The starting design was a 72-residue helical minibinder against a bacterial phosphinothricin acetyltransferase. All structures and outcomes here were computed, and none was measured.

Target sequence: MADYPQHLVHPHRLFDGTEVVIRPIRTEDAALEQDFVRGLSDDSRYNRFMGQLRELAPRKLQYMTTIDYDQHMALIATVMRDGHEVEIGVARYVVTPGSESCEFAIVVDDAWQGTGVAGILMLDLIEAARGKGLKAMVGFVLASNHKMLKFCRQLGFEFHRDMGEGDTVNVVKTL

Starting binder: MTYAERRLARLIALKDRPDAVVALELGSAMPTLEDAVAVTLEIEKASDETGDPWLDRLWFAAWLMALNAPRN

Backbone model:
Amino acid sequence: MADYPQHLVHPHRLFDGTEVVIRPIRTEDAALEQDFVRGLSDDSRYNRFMGQLRELAPRKLQYMTTIDYDQHMALIATVMRDGHEVEIGVARYVVTPGSESCEFAIVVDDAWQGTGVAGILMLDLIEAARGKGLKAMVGFVLASNHKMLKFCRQLGFEFHRDMGEGDTVNVVKTL
Amino acid sequence: MTYAERRLARLIALKDRPDAVVALELGSAMPTLEDAVAVTLEIEKASDETGDPWLDRLWFAAWLMALNAPRN
């Protein structure tokens, strides 16, 4: 069993005064994670298509919450609401087998986009990857996702293999 | 074969290729939100039936692409 990496627990305060905690996910967060995924977006058209993906099967929920903190890291952002924790975002990396590189992904609740949470999550994730001695962090971003691509560039990711013809951009940060 | 089944078969054929090649094929399989959901669900089914760790990772990549797709 992996020890919980307590050194990755970081309180933050957003510019509007809201207190957010960034911390590694754990098995006990399964309900928190399911509620977060279920609550992504109120758009009824989006909900019609995405509803099937929002109900995570138990095996997938376990995959996302029971992690080793070494080859798979996941940091969640939480706020307190009515005396209980609510997840508002998650940033993850998975080490590419046989390499010193990892692949990252990030999702933030629509209501919390533009608040700085995504940046804080990614900076803490980058530090976690550095602490593990990883040498590169890679993302595969849809070329149409201009907001995410701009975000990655602002974080110092470089766009590699500027193919222009593919639907996916390879973004790389040297760690 | 359904669209999603055909795209999953193509992805599996790329299992030994670099992650960037697999990611490119995965993104090309998702031109609409409906397609992204269908492909992700097909990968999920295969992942659950086989327990193959490579399919778990593929499922997660697809799931994230679908969740992060532009809403338009």
């Amino acid at each position: 069993m992996a020890d919980y990496p307590q050194h990755l627990v970081h309180p933050h305060r957003l510019f509007d005064g809201t207190e957010v905690v960034i911390r590694p996910i754990r098995t006990e967060d399964a309900a928190l994670e399911q509620d977060f995924v279920r609550g992504l977006s109120d758009d009824s058209r989006y909900n019609r298509f995405m509803g099937q993906l929002r109900e995570l099967a138990p095996r997938k929920l376990q995959y996302m919450t029971t992690i080793d903190y070494d080859q798979h890291m996941a940091l969640i952002a939480t706020v307190m609401r009515d005396g209980h924790e609510v997840e508002i975002g998650v940033a993850r990396y998975v080490v590419t087998p046989g390499s010193e590189s990892c692949e990252f992904a990030i999702v933030v609740d629509d209501a919390w986009q533009g608040t700085g949470v995504a940046g804080i999550l990614m900076l803490d994730l980058i530090e976690a990857a550095r602490g593990k001695g990883l040498k590169a962090m890679v993302g595969f971003v849809l070329a149409s996702n201009h907001k995410m691509l701009k975000f990655c560039r602002q974080l110092g990711f470089e766009f590699h293999r500027d193919m222009g013809e593919g639907d996916t951009v390879n973004v790389v940060k040297t760690l | 074969m359904t669209y999603a089944e055909r795209r999953l078969a193509r992805l599996i054929a790329l299992k030994d290729r670099p992650d960037a090649v697999v990611a490119l094929e995965l993104g090309s399989a998702m031109p609409t939100l409906e397609d992204a959901v269908a492909v992700t669900l097909e990968i999920e089914k295969a992942s659950d039936e086989t327990g193959d760790p490579w399919l778990d990772r593929l499922w997660f990549a697809a799931w994230l692409m679908a969740l992060n797709a532009p809403r338009n």

The binder sat mainly on its third and fourth helices. Helix 3 laid L33, V37 and L41 across a largely hydrophobic patch around target F49 and L53, while binder S47, D48 and D56 met the basic pair R59 and K60 on the target. Helix 4 pressed W59, F60, W63 and L64 against a surface running from target L56 to the strand residues R92 and A105.

## Trial 1: D48->E/R57->W

With D48->E/R57->W, recognition of the target was predicted to continue about unaltered. Glutamate kept the salt bridges to target R59 and K60, and the tryptophan hydrogen-bonded to target E103, where the arginine had only grazed the target. Packing on target L53, F140 and G166 was lost elsewhere, perhaps cancelling any benefit. The start remained the incumbent.

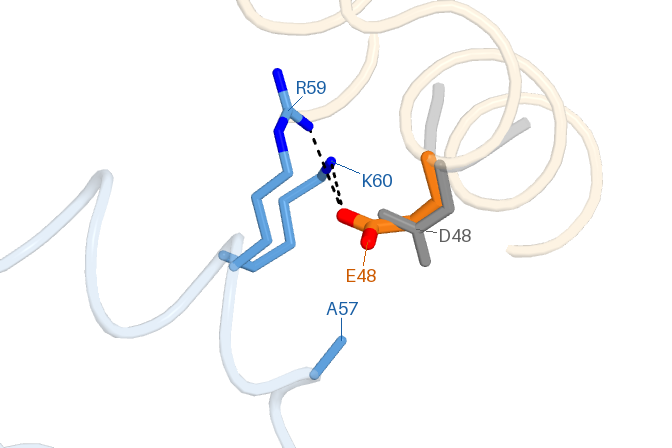
D48->E near target A57, R59 and K60, with the old side chain gray, the new one orange and target residues blue. Throughout, dashed lines are the polar contacts of just the one model drawn; only those that persist from model to model count as bonds in the text.

## Trial 2: D56->Q/W59->Q

In the case of D56->Q/W59->Q, predicted affinity decreased sharply. Binder D56 had paired with target R59, and W59 had rested against target L56 and K60. Glutamine supplies neither the charge nor the aromatic surface, but the variant could not be placed reliably, and the two effects could not be separated.

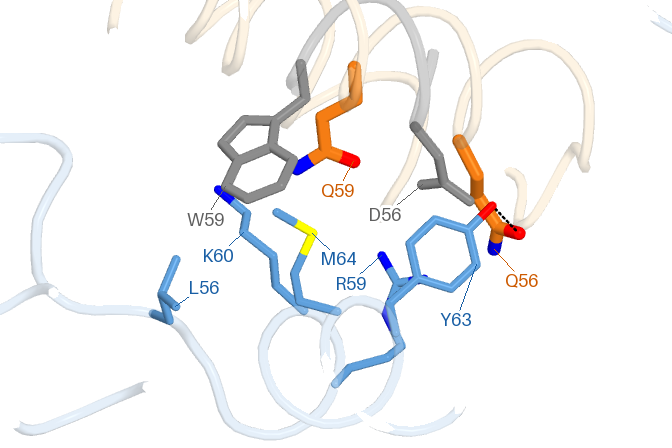
D56->Q/W59->Q with target L56, R59, K60, Y63 and M64.

## Trial 3: W63->V

The modelled grip of the W63->V variant loosened. The tryptophan had nestled among target V37, L53, L56 and M64 and hydrogen-bonded to the L53 backbone. No dependable bound structure emerged, though valine is presumably too short to fill that space, and its side chain cannot donate a hydrogen bond.

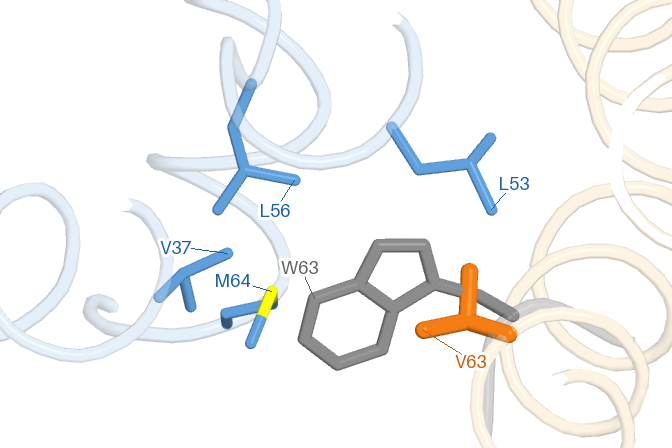
W63->V laid onto the earlier design's pose, among target V37, L53, L56 and M64.

## Trial 4: V37->M/W63->H

The computed binding call for V37->M/W63->H was a loss. Binder V37 had touched target F49 and L53, next to the site occupied by binder W63. Histidine is smaller and more polar than tryptophan and may suit that greasy site poorly, but the placement was uncertain and the methionine could also have contributed.

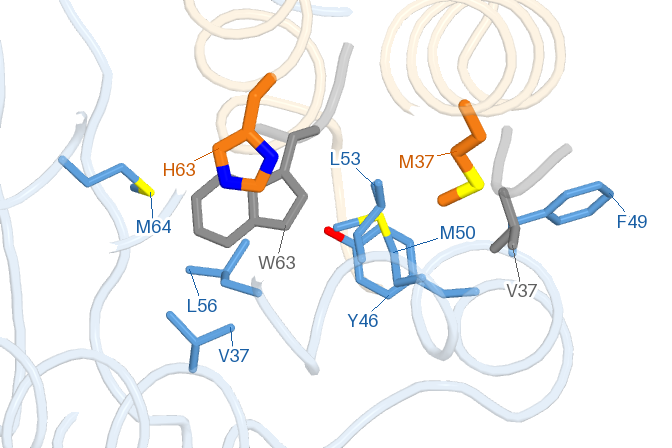
V37->M/W63->H with target F49, L53, L56 and M64.

## Trial 5: D48->N

Applied to the incumbent, D48->N was predicted to be roughly binding-neutral, and it was not kept. The salt bridges to target R59 and K60 gave way to a hydrogen bond to K60. Binder D56 picked up a bridge to that lysine, which may explain why the charge at 48 was dispensable.

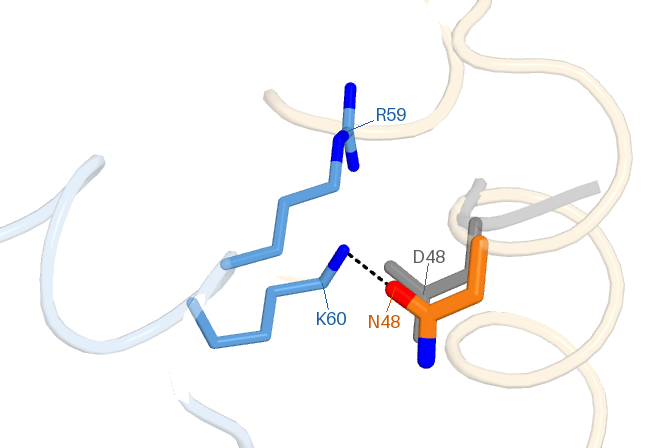
D48->N beside target R59 and K60.

## Trial 6: L64->Y

Once L64->Y was made, predicted recognition improved greatly, and the variant became the incumbent. Leucine had reached only target A105. Tyrosine lay against target M64, R92, A105 and V107 and hydrogen-bonded to R92. As a lone substitution it earned the credit, probably because the ring filled space that leucine left open while the hydroxyl found a polar partner.

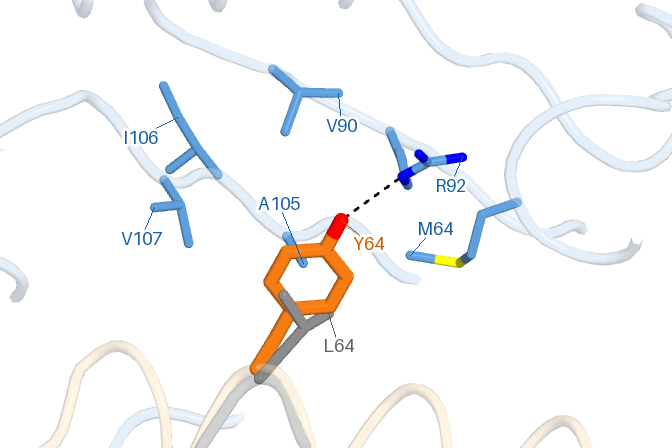
L64->Y among target M64, R92, A105 and V107.

## Trial 7: L24->S/D56->F

With L24->S/D56->F, expected affinity fell steeply. The serine contacted target E165, which the leucine had only brushed. Phenylalanine at 56 leaned on target K60 and Y63 but gave up the salt bridges to R59 and K60. Removing an acid beside that basic pair was a plausible cause, although the serine's share was unknown.

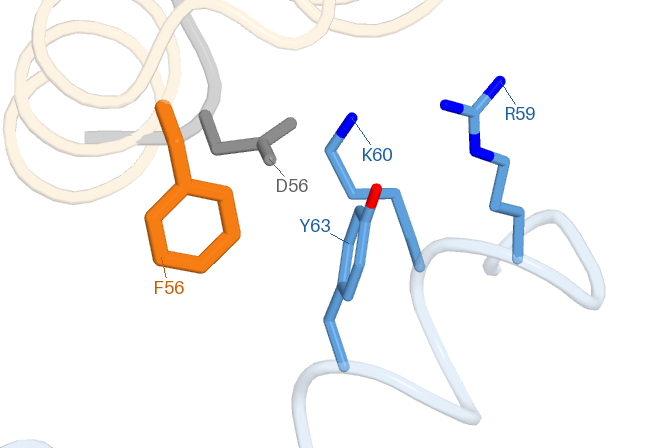
D56->F beside target R59, K60 and Y63.

## Trial 8: A20->T/F60->K

The predicted grip of the A20->T/F60->K variant loosened greatly. Threonine added contact with target N170. Binder F60 had covered target R92, V94, E103 and A105, whereas lysine touched Y63 and V94 and formed a salt bridge with E103. That bridge did not rescue the pair, possibly because it brought a positive charge near target R92.

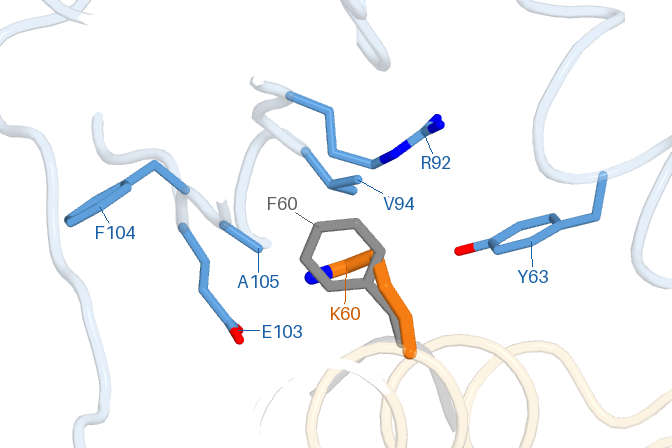
F60->K with target Y63, R92, V94, E103 and A105.

## Trial 9: F60->A/N68->D

For F60->A/N68->D, the binding prediction was a loss. Alanine withdrew from the target's strands and touched only Y63. Aspartate at 68 hydrogen-bonded to target N145 but lacked the asparagine's bond to the backbone of target I106, as might be expected when an amide donor is removed. Either change could have been responsible.

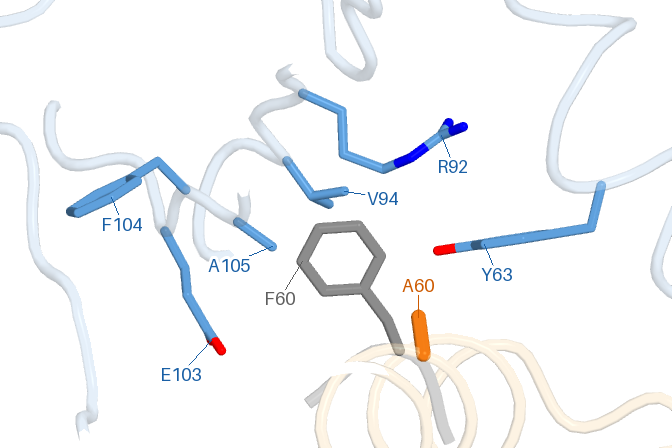
F60->A facing target Y63, R92, V94, E103 and A105.

## Trial 10: F60->Y/Y64->F

Applied to the incumbent, F60->Y/Y64->F strongly disfavored modelled binding. The swap moved the hydroxyl, and its hydrogen bond to target R92, from binder position 64 to 60. F64 still lay on target A105 and V107 but lost M64 and R92. This suggested that the location of the tyrosine mattered, and that a bond to R92 was not sufficient by itself.

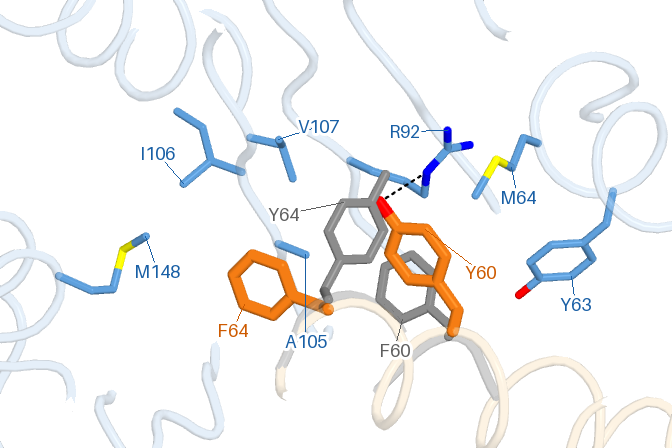
F60->Y/Y64->F with target Y63, M64, R92, A105 and V107.

## Trial 11: A66->G

When A66->G was made, predicted recognition deteriorated severely. Both residues only skimmed target Y46 and M50, so their direct contacts did not explain the size of the drop. Glycine may have destabilized helix 4, and neighboring binder L67 did lose its contact with target V107.

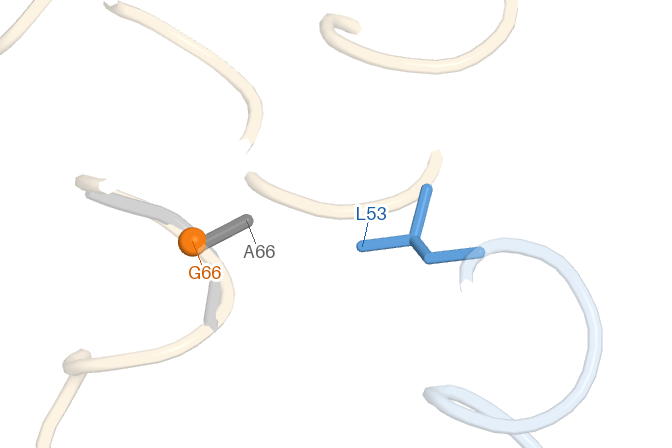
A66->G near target L53.

## Trial 12: S47->N/D48->Q

In the case of S47->N/D48->Q, expected affinity stayed about put, and the incumbent was retained. Both positions gave up their bonds to target R59 and K60, while binder R71 traded a salt bridge with target D110 for one with D42. The polar contacts at this end of helix 3 appeared to be expendable.

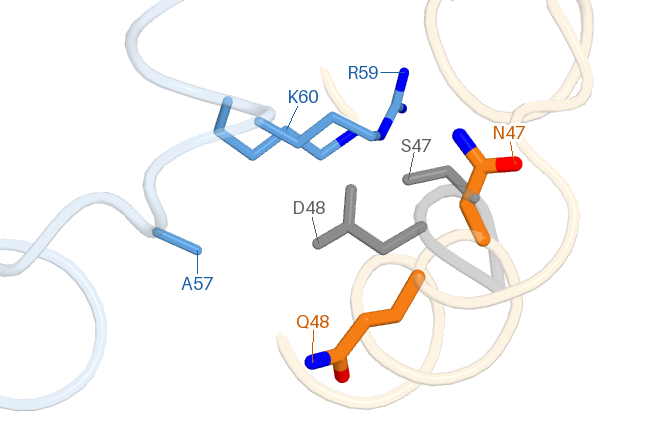
S47->N/D48->Q near target A57, R59 and K60.

## Trial 13: W63->M/N72->W

The computed grip of the W63->M/N72->W variant weakened. Methionine still touched target L53 but lost V37, L56, M64 and the backbone hydrogen bond. The binder's terminal residue hardly met the target in either form. Position 63 was therefore the likelier cause, in line with the valine and histidine results.

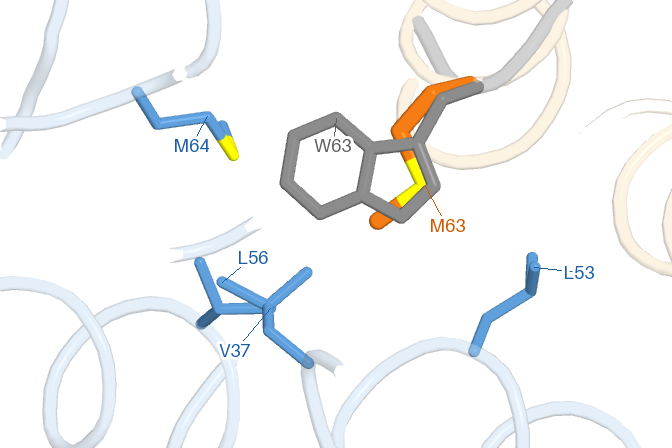
W63->M among target V37, L53, L56 and M64.

## Trial 14: D48->W/D56->V

The predicted binding call for D48->W/D56->V was a large loss. Both aspartates had formed salt bridges with target R59 and K60, and the variant had no trustworthy docked arrangement. Position 48 had already tolerated neutral amides, so suspicion fell on the tryptophan's bulk, the missing acid at 56, or both.

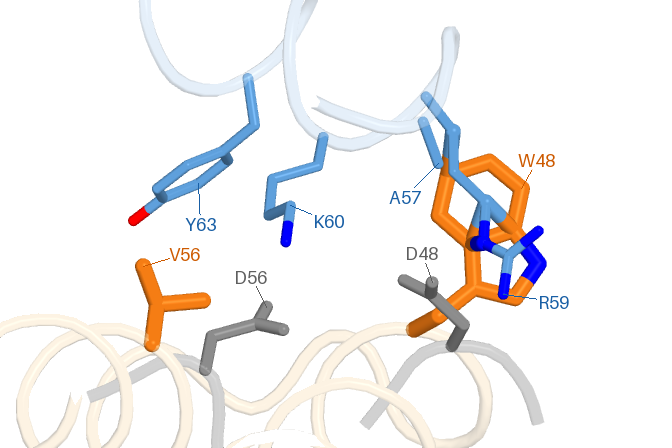
D48->W/D56->V with target A57, R59, K60 and Y63.

## Trial 15: S47->W

Introduced into the incumbent, S47->W was predicted to disfavor binding heavily. Tryptophan lay against target R59 and K60 in place of the serine's hydrogen bonds, and binder D56 lost its bridges to both. Since asparagine had shed the same hydrogen bonds at little apparent cost, crowding of the basic pair seemed the better explanation.

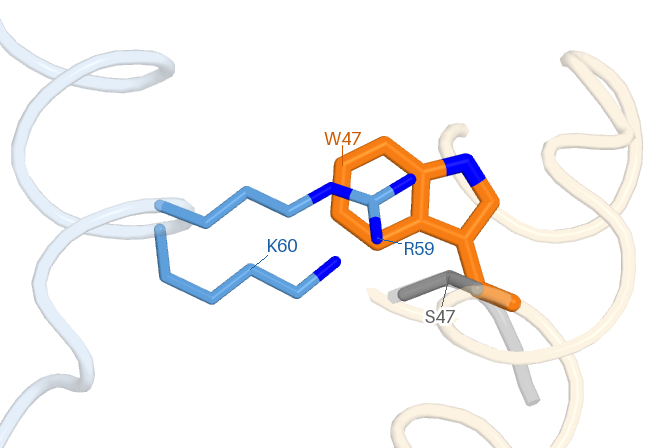
S47->W beside target R59 and K60.

## Trial 16: D56->E/A61->R

With D56->E/A61->R, modelled recognition improved, and both substitutions were carried forward. Alanine had scarcely reached target E103, whereas arginine formed a salt bridge with it and lay against target F140. Glutamate at 56 kept the negative charge and the contact with target Y63, but not the salt bridges. The new contacts pointed to the arginine, though it was never tested alone.

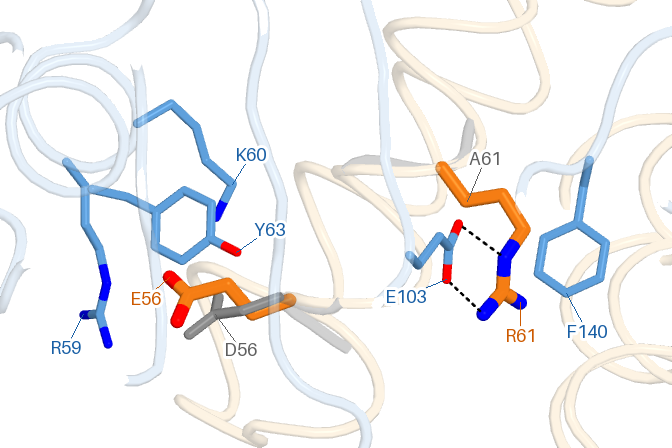
D56->E/A61->R with target R59, K60, Y63, E103 and F140.

## Trial 17: F60->N/A69->F

Following F60->N/A69->F, predicted affinity increased, making this the new incumbent. Asparagine kept only target Y63, surrendering the ring's contacts with R92, V94, E103 and A105. In the binder's closing loop, F69 settled on target L142, which alanine had only just reached. That hydrophobic contact may have outweighed the lost packing, but neither substitution was isolated.

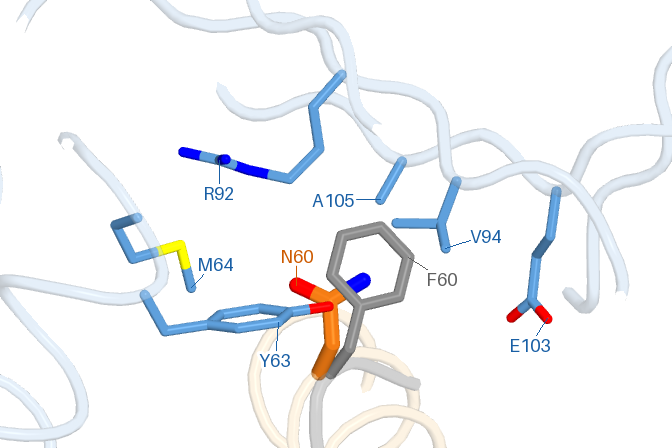
F60->N with target Y63, R92, V94, E103 and A105.

## Trial 18: N60->M

The modelled grip of the N60->M variant neither tightened nor loosened appreciably, so asparagine stayed. Methionine added target M64, R92 and V94 to the Y63 contact, while binder R57 lost its hold on target V94. Extra packing from position 60 apparently bought little in this background.

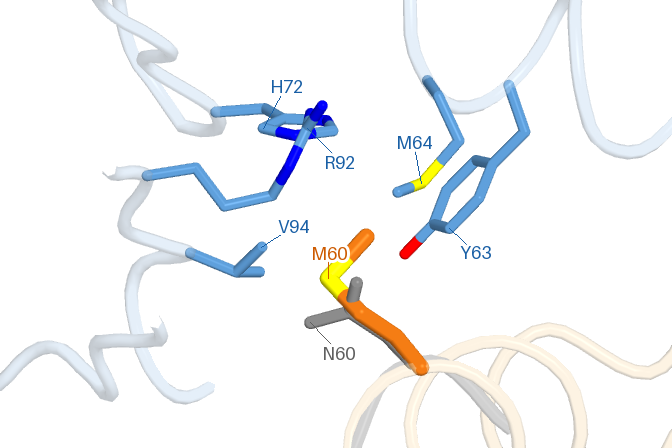
N60->M among target Y63, M64, R92 and V94.

## The best design and what the target wants

The best design came from trial 17. It carried D56->E/F60->N/A61->R/L64->Y/A69->F and was predicted to bind far better than the start.

Final binder: MTYAERRLARLIALKDRPDAVVALELGSAMPTLEDAVAVTLEIEKASDETGDPWLERLWNRAWYMALNFPRN

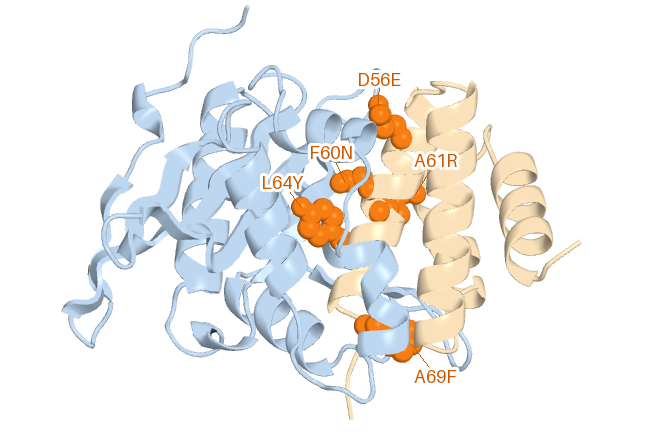
The whole final complex, with the target pale blue, the binder pale orange and side chains that differ from the start as orange spheres.

The predictions favored aromatic anchors on binder helix 4. Tryptophan at 63 filled the hydrophobic site around target L53 and L56 and bonded to the backbone there, while tyrosine at 64 covered target A105 and V107 and bonded to R92. Every variant that replaced either anchor fared worse. Binder W59 and the hydrophobic face of helix 3 completed the core, although neither was tested in isolation.

Around that core, the favored designs had arginine at binder 61 facing target E103, phenylalanine at 69 on target L142, and an acid at 56 near target R59 and K60. All of these preferences rested on paired substitutions. Binder position 48 accepted acids or amides, and position 60 did about equally well with asparagine or methionine, although lysine, alanine and tyrosine there each belonged to a losing pair.

The predictions argued against shrinking binder 63, putting glycine at 66 or tryptophan at 47 and, less certainly, replacing the acid at 56 with a neutral side chain. A new salt bridge or more packing did not by itself ensure better predicted binding.